The target is the ribosomal protein bS18-alanine N-acetyltransferase from Aeromicrobium.

Target sequence: MIRAATLTDLAVLTEIEAACFGDDAWTSSLVEAELSVATRSVLLSCDDAAVVGYGSIMVVDNVADLQRIAVLPEARRRCLGRDLLESLLSTAIERGAARILLDVAASNEAAMGLYAGFGFTTIARRRGYYANGSSALVMEKSLEKKS

Starting minibinder sequence: QKFPSLYFASPEEFKKELKKRPDKNLLEKAEKYLKELEFEKEENRKIAEEQLKRAKELLKKYPDDPAEALYQFFRTAERGIAHFIVNRLLFGNR

Here is the predicted structure of the unmutated complex.
């Protein structure tokens, strides 16, 4: 099940951040900001009663920016990441976005596979951006059906 | 909620948010970010460079009010990497 996040979800989202991102996790203050800012839309993925993932988009004018998508490893096998991204893209379209962009580490094979499956393509990169030497890829998807 | 998804509610609200994150070197940082990108299609680099040039011209038009210049940049924004970069530098958490 996909639902909108509220401030009552702050603790569980902070835990998902730690589990998914380790030293790169957002602090609870940063997660709270995502939940409070009008340009953001934050959705949760739930497996029964358990929150197992979340994602955040920022829409400014007609450009969306996929700020975060995180799914606990156990939930990835059940296509919950695909359902979450599909809902985030639908939300971006509803909010008037004509395209959505993101950056992602090239070494993040799970995320790369997910984005490629939704038609994101790499449009630029920064080589050696991350500490592990991986490139930061900028990917884009058009949200207009009549290109 | 301060900012509707399609536009900022007012120049004053946008300027208030910018004051929380002052960065007089924002466009220089964006230009450096852009220089470090390797584009799959180089025409997209030119488009991004033109977008940043527009932002610089707006800052010259509003020399004592850079928040207004950036507000106008976002209001006249088209799809593009320059807006993505500037959004990430201003409002991103990375």
């Amino acid at each position: 099940m996909i639902r909108a996040a509220t401030l009552t979800d702050l603790a569980v989202l902070t835990e998902i951040e730690a589990a998914c991102f380790g030293d790169d996790a957002w602090t609870s203050s940063l997660v709270e900001a995502e939940l409070s800012v009008a340009t953001r839309s934050v959705l949760l993925s739930c497996d029964d009663a358990a929150v197992v993932g979340y994602g955040s988009i920022m829409v400014v004018d007609n450009v969306a920016d996929l700020q975060r998508i995180a799914v606990l490893p156990e939930a990835r096998r059940r296509c919950l990441g695909r359902d979450l991204l599909e809902s985030l893209l639908s939300t971006a379209i509803e909010r008037g976005a004509a395209r959505i962009l993101l950056d992602v580490a090239a070494s993040n094979e799970a995320a790369m596979g997910l984005y490629a499956g939704f038609g994101f393509t790499t449009i630029a990169r920064r080589r050696g951006y991350y500490a592990n030497g991986s490139s930061a890829l900028v990917m884009e998807k058009s949200l207009e059906k009549k290109s | 909620q301060k900012f509707p998804s399609l536009y900022f509610a007012s120049p004053e609200e946008f300027k208030k948010e910018l004051k929380k994150r002052p960065d007089k070197n924002l466009l220089e940082k964006a230009e450096k970010y852009l220089k470090e990108l390797e584009f799959e299609k180089e025409e997209n680099r030119k488009i991004a460079e033109e977008q940043l040039k527009r932002a610089k011209e707006l800052l010259k038009k509003y020399p004592d009010d850079p928040a207004e210049a950036l507000y106008q940049f976002f209001r006249t924004a088209e799809r593009g990497i320059a807006h993505f970069i500037v959004n990430r530098l201003l409002f991103g958490n990375r």

All structures and binding effects here are computed, and only experiments could confirm them.

What happens with lysine in place of the binder's His83, a helix residue with no steady target contact?

Prediction: Computed binding goes up, and the edit is kept. Lys83 forms a salt bridge with target Asp61, hydrogen-bonds to Asn62 and rests against Val63. Its length and positive charge probably suit this acidic loop, outweighing contacts lost elsewhere.

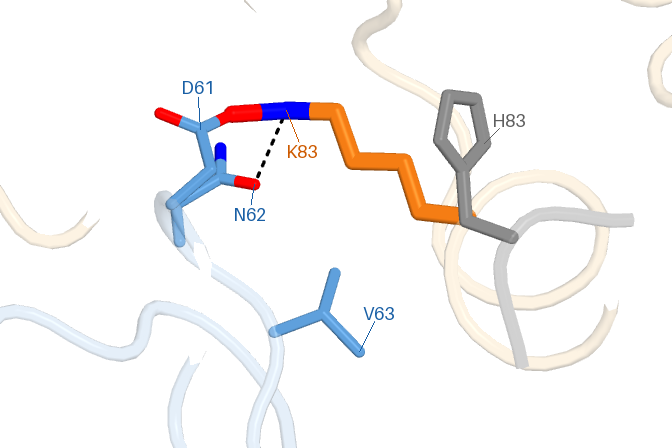
Lysine in place of His83 near target Asp61, Asn62 and Val63, with old side chains gray, new ones orange and target residues blue in all close-ups. Dashes in these pictures mark polar contacts in a single prediction; the text goes by what most predictions agree on, which may be fewer bonds.

How does the binder fare with valine in place of Ser5 and tyrosine in place of Phe39? Both sit in loops, Ser5 without lasting contact and Phe39 against target Ala124.

Prediction: A large loss, with no reliable binding arrangement. Either edit could be responsible.

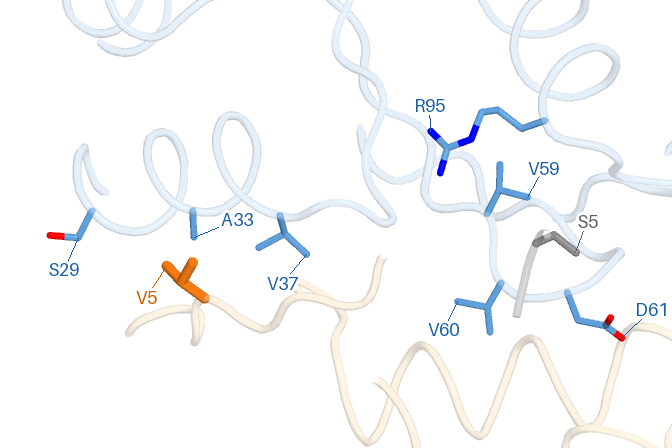
Valine in place of Ser5, overlaid on the earlier pose near target Val59, Val60, Asp61 and Arg95.

What about phenylalanine in place of Tyr7, a binder loop residue lying against target Thr39?

Prediction: The edit is expected to reduce affinity. The binder shifts, and Phe7 makes a backbone hydrogen bond to target Arg40, while binder Lys83 loses its bond to Asn62. Why removing the hydroxyl has this effect is unclear.

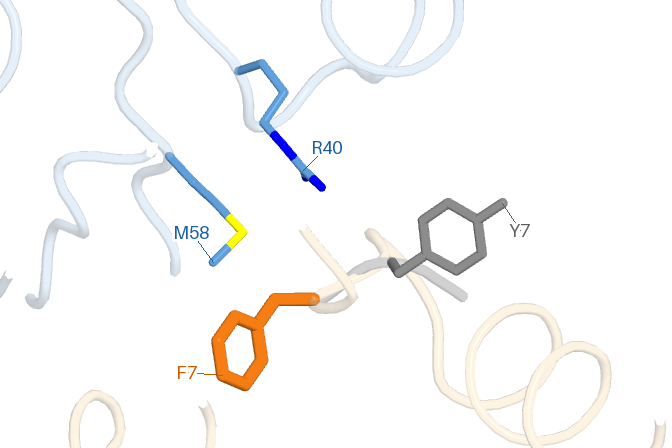
Phenylalanine in place of Tyr7 near target Arg40 and Met58, with the old binder overlaid on the new pose.

The binder's helical Arg88 forms salt bridges with target Asp65 and Asp103. What follows from lysine in place of Arg88?

Prediction: Computed binding goes down. The pose moves, and Lys88 pairs only with Asp103. Arginine's broad charged tip seems better able to span these aspartates.

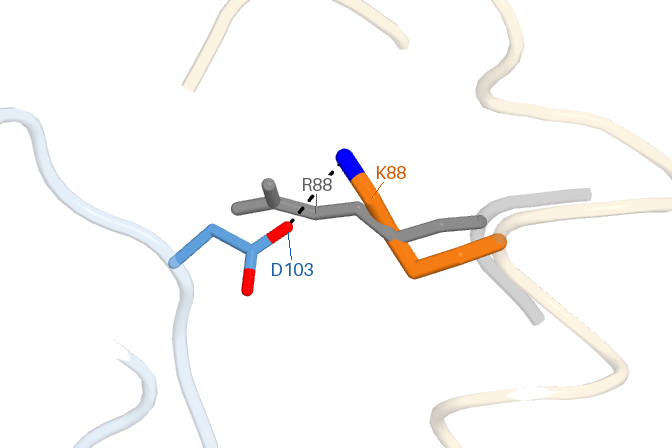
Lysine in place of Arg88 near target Asp103, with the old binder overlaid on the new pose.

What do methionine in place of Phe84 and leucine in place of Asn93 do together? The binder's helical Phe84 lies against target Asp65, Leu101 and Leu102, and its loop residue Asn93 touches Leu30.

Prediction: Computed binding falls sharply, and no dependable pose emerges. Losing the ring at 84 may matter, but the edits cannot be separated.

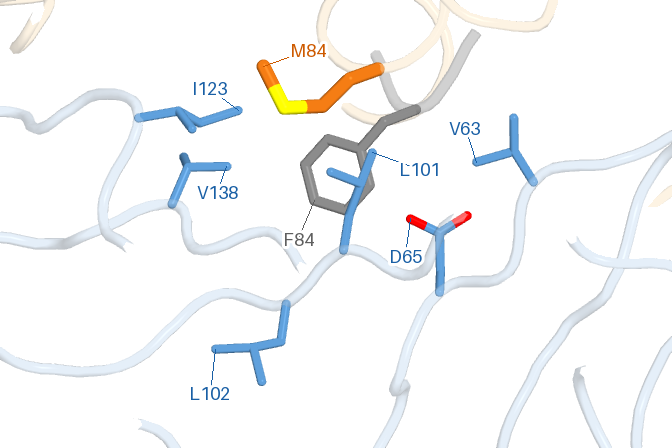
Methionine in place of Phe84 near target Asp65, Leu101 and Leu102.

Ser5 has no steady partner, while the binder's loop residue Glu38 bonds to target Arg125 through the backbone and pairs with Arg127. What comes of lysine in place of Ser5 with tyrosine in place of Glu38?

Prediction: A loss. Lys5 only grazes target Arg95. Tyr38 keeps the backbone bond and still touches Arg127, but the salt bridge is gone. That is a plausible cost, though neither edit is tested alone.

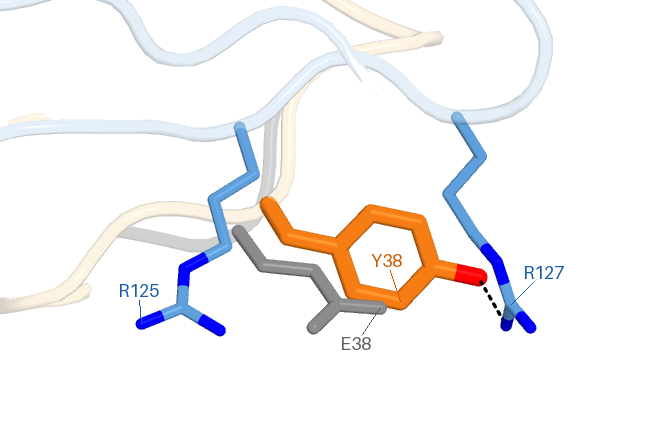
Tyrosine in place of Glu38 near target Arg125 and Arg127.

What is the effect of arginine in place of Tyr33, a binder helix residue resting on target Arg126?

Prediction: This variant is expected to reduce affinity. Arg33 brings positive charge close to Arg126, and the binder shifts. Repulsion probably adds to the cost of losing the aromatic contact.

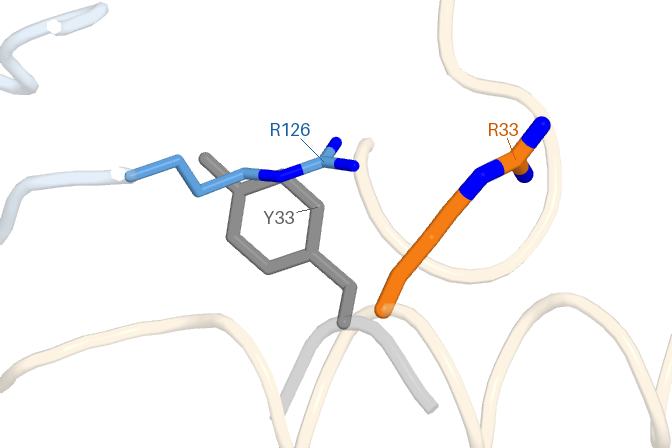
Arginine in place of Tyr33 near target Arg126, with the old binder overlaid on the new pose.

The binder's loop residue Gly92 just brushes target Arg40. How does glutamate in place of Gly92 compare?

Prediction: Computed binding drops. Glu92 hydrogen-bonds to target Tyr129 in a shifted pose, and the binder's N-terminus gains contacts. These apparently fail to offset losses that include the salt bridge from binder Lys83 to Asp61.

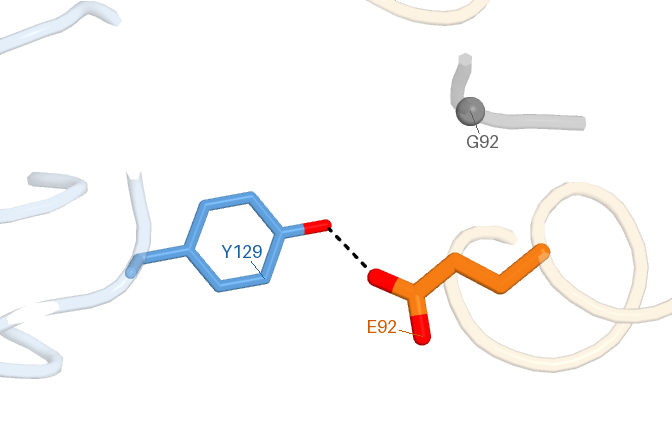
Glutamate in place of Gly92 near target Tyr129, with the old binder overlaid on the new pose.

What about lysine in place of the binder's Phe84, whose ring covers target Asp65, Leu101 and Leu102?

Prediction: Affinity is expected to fall. Lys84 touches target Leu101 and Val138 and forms a salt bridge with Asp103, but leaves Asp65 and Leu102. This partly hydrophobic surface seems to prefer a broad ring to a slender chain.

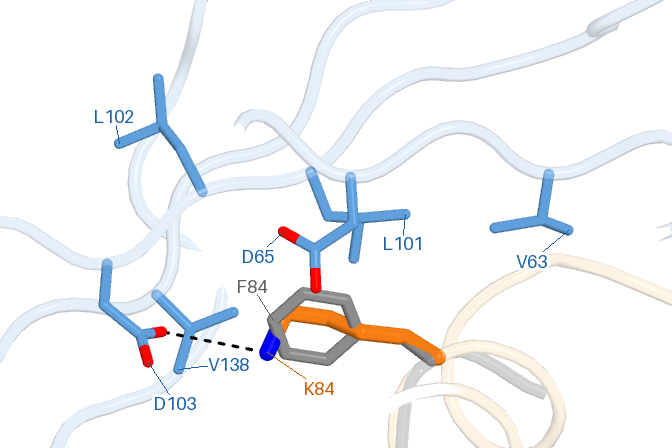
Lysine in place of Phe84 near target Asp65, Leu101, Leu102, Asp103 and Val138.

What happens with proline in place of Gly80 and isoleucine in place of Phe91? The binder's loop residue Gly80 skims target Val63, Arg99 and Leu101. Its helical Phe91 rests on Val60 and makes a backbone hydrogen bond to Arg40.

Prediction: The pair brings a loss. In a shifted pose, Pro80 settles against Val63 and Arg99, while Ile91 has no lasting contact. Losing the Phe91 contacts may be the cause, although proline could also contribute.

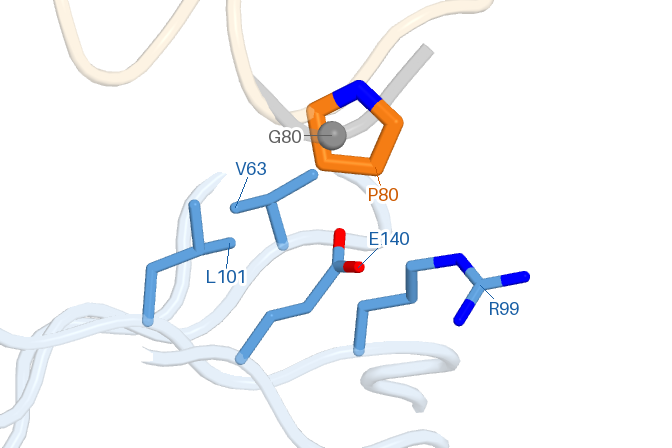
Proline in place of Gly80 near target Val63, Arg99, Leu101 and Glu140.

How does arginine in place of Phe39 change things, where the binder's loop meets target Ala124?

Prediction: Affinity is expected to drop steeply, with no credible pose. Arginine trades a hydrophobic ring for positive charge beside the target's Arg125, Arg126 and Arg127, a likely mismatch. The earlier tyrosine variant also carried another edit, so it cannot show whether other rings are tolerated.

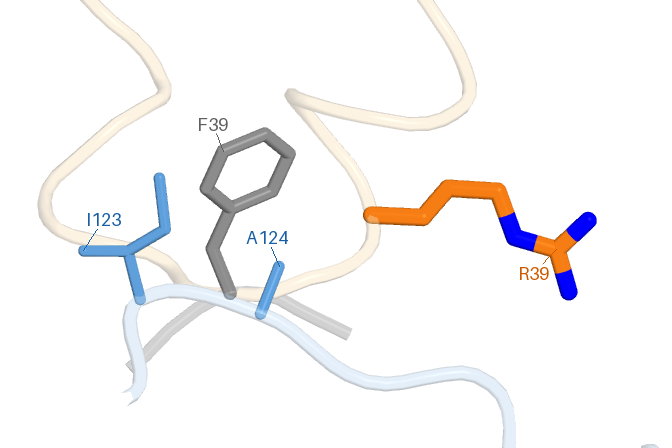
Arginine in place of Phe39, overlaid on the earlier pose near target Ile123 and Ala124.

The binder's loop residue Leu6 makes no steady target contact. What does glycine in place of Leu6 do?

Prediction: The edit is expected to enhance affinity, and joins Lys83 in the best design so far. Gly6 forms backbone-to-backbone hydrogen bonds with target Asp61 and Arg95. Without a side chain, the loop can probably bend and approach more closely.

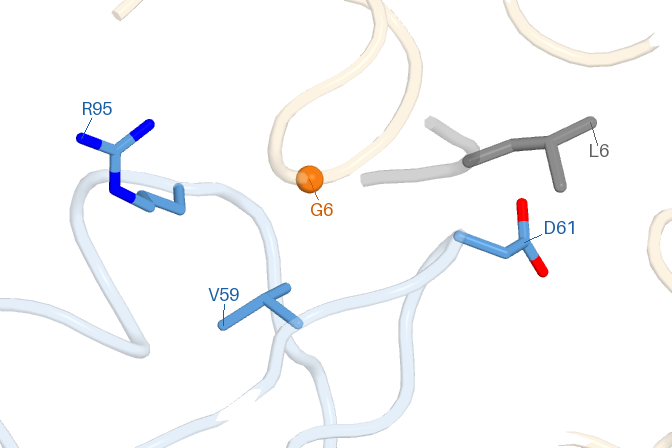
Glycine in place of Leu6 near target Val59, Asp61 and Arg95, with the old binder overlaid on the new pose.

What results from alanine in place of Tyr33, the binder ring lying against target Arg126?

Prediction: A large loss, leaving no trustworthy pose. Since alanine is uncharged, this and the arginine variant together suggest that tyrosine itself matters, perhaps by covering Arg126 or supporting the binder's fold.

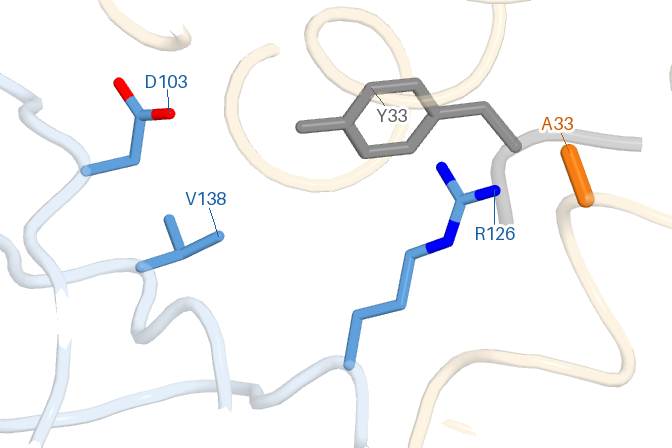
Alanine in place of Tyr33 near target Asp103, Arg126 and Val138.

What about glutamate in place of Gly6 with methionine in place of Glu36? The binder's Gly6 bonds to the backbone of target Asp61 and Arg95, and its helical Glu36 forms a salt bridge with Arg126.

Prediction: Computed binding goes far down, and no convincing complex appears. Restoring a side chain at 6 or removing the charge at 36 could each explain it.

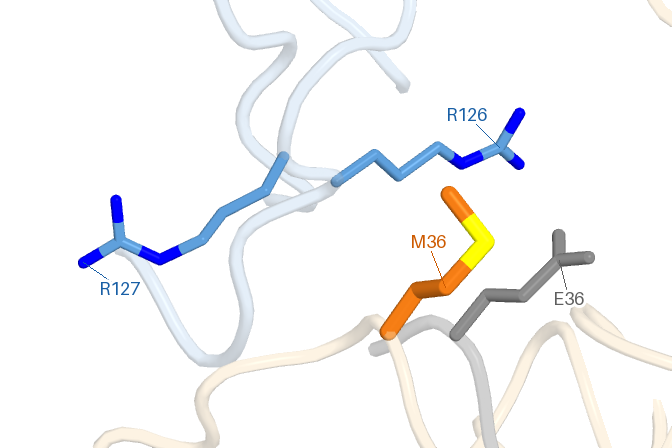
Methionine in place of Glu36 near target Arg126 and Arg127.

How does the binder fare with aspartate in place of Glu36 and tryptophan in place of Phe84? Glu36 pairs with target Arg126, and Phe84 lies on target Asp65, Leu101 and Leu102.

Prediction: A gain, and both edits are kept. Asp36 retains the salt bridge and also nestles against Arg126. Trp84 preserves the old packing, reaches Val138 and hydrogen-bonds to Asp65. A larger ring with a hydrogen-bond donor plausibly suits this mixed surface, but neither edit can be credited alone.

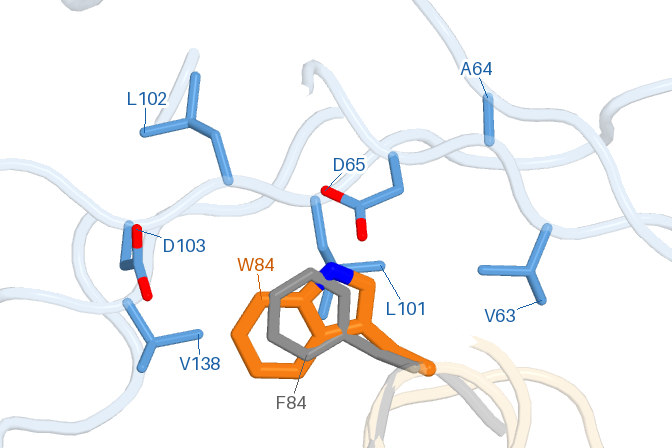
Tryptophan in place of Phe84 near target Asp65, Leu101, Leu102 and Val138.

This last variant is the best overall. It carries Gly6, Asp36, Lys83 and Trp84, has a confidently modelled interface and shows a large predicted gain over the start.

Final sequence: QKFPSGYFASPEEFKKELKKRPDKNLLEKAEKYLKDLEFEKEENRKIAEEQLKRAKELLKKYPDDPAEALYQFFRTAERGIAKWIVNRLLFGNR

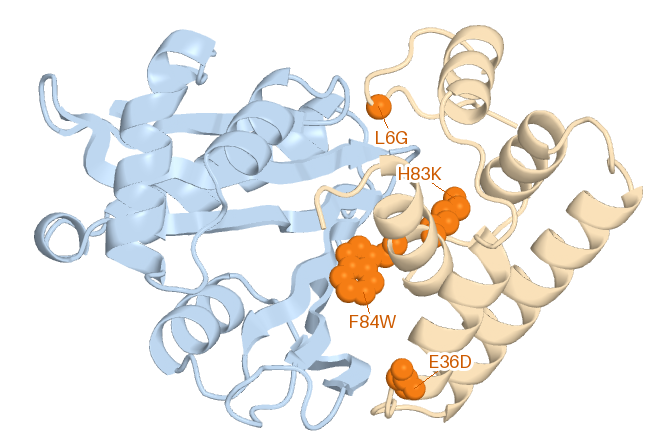
The final complex, with the target pale blue, the binder pale orange and side chains that differ from the start as orange spheres.

Along the target's stretch from Ile123 to Arg127, the predictions favor acidic binder residues at 36, 38 and 40, with backbone pairing from 38 and 40 and phenylalanine at 39. Tyr33 is worth keeping too, although it makes no steady contact in the final model.

On the binder's last helix, they favor lysine at 83 for target Asp61, a large aromatic at 84 over Leu101 and Leu102, arginine at 88 for Asp65 and Asp103, and probably phenylalanine at 91 against Met58 and Val60. Near target Arg95, glycine at 6 and tyrosine at 7 are preferred.

The predictions argue against positive charge at binder positions 33 and 39, replacing interface rings with small or slender side chains, and gaining a new contact, as with glutamate at 92, at the expense of established ones.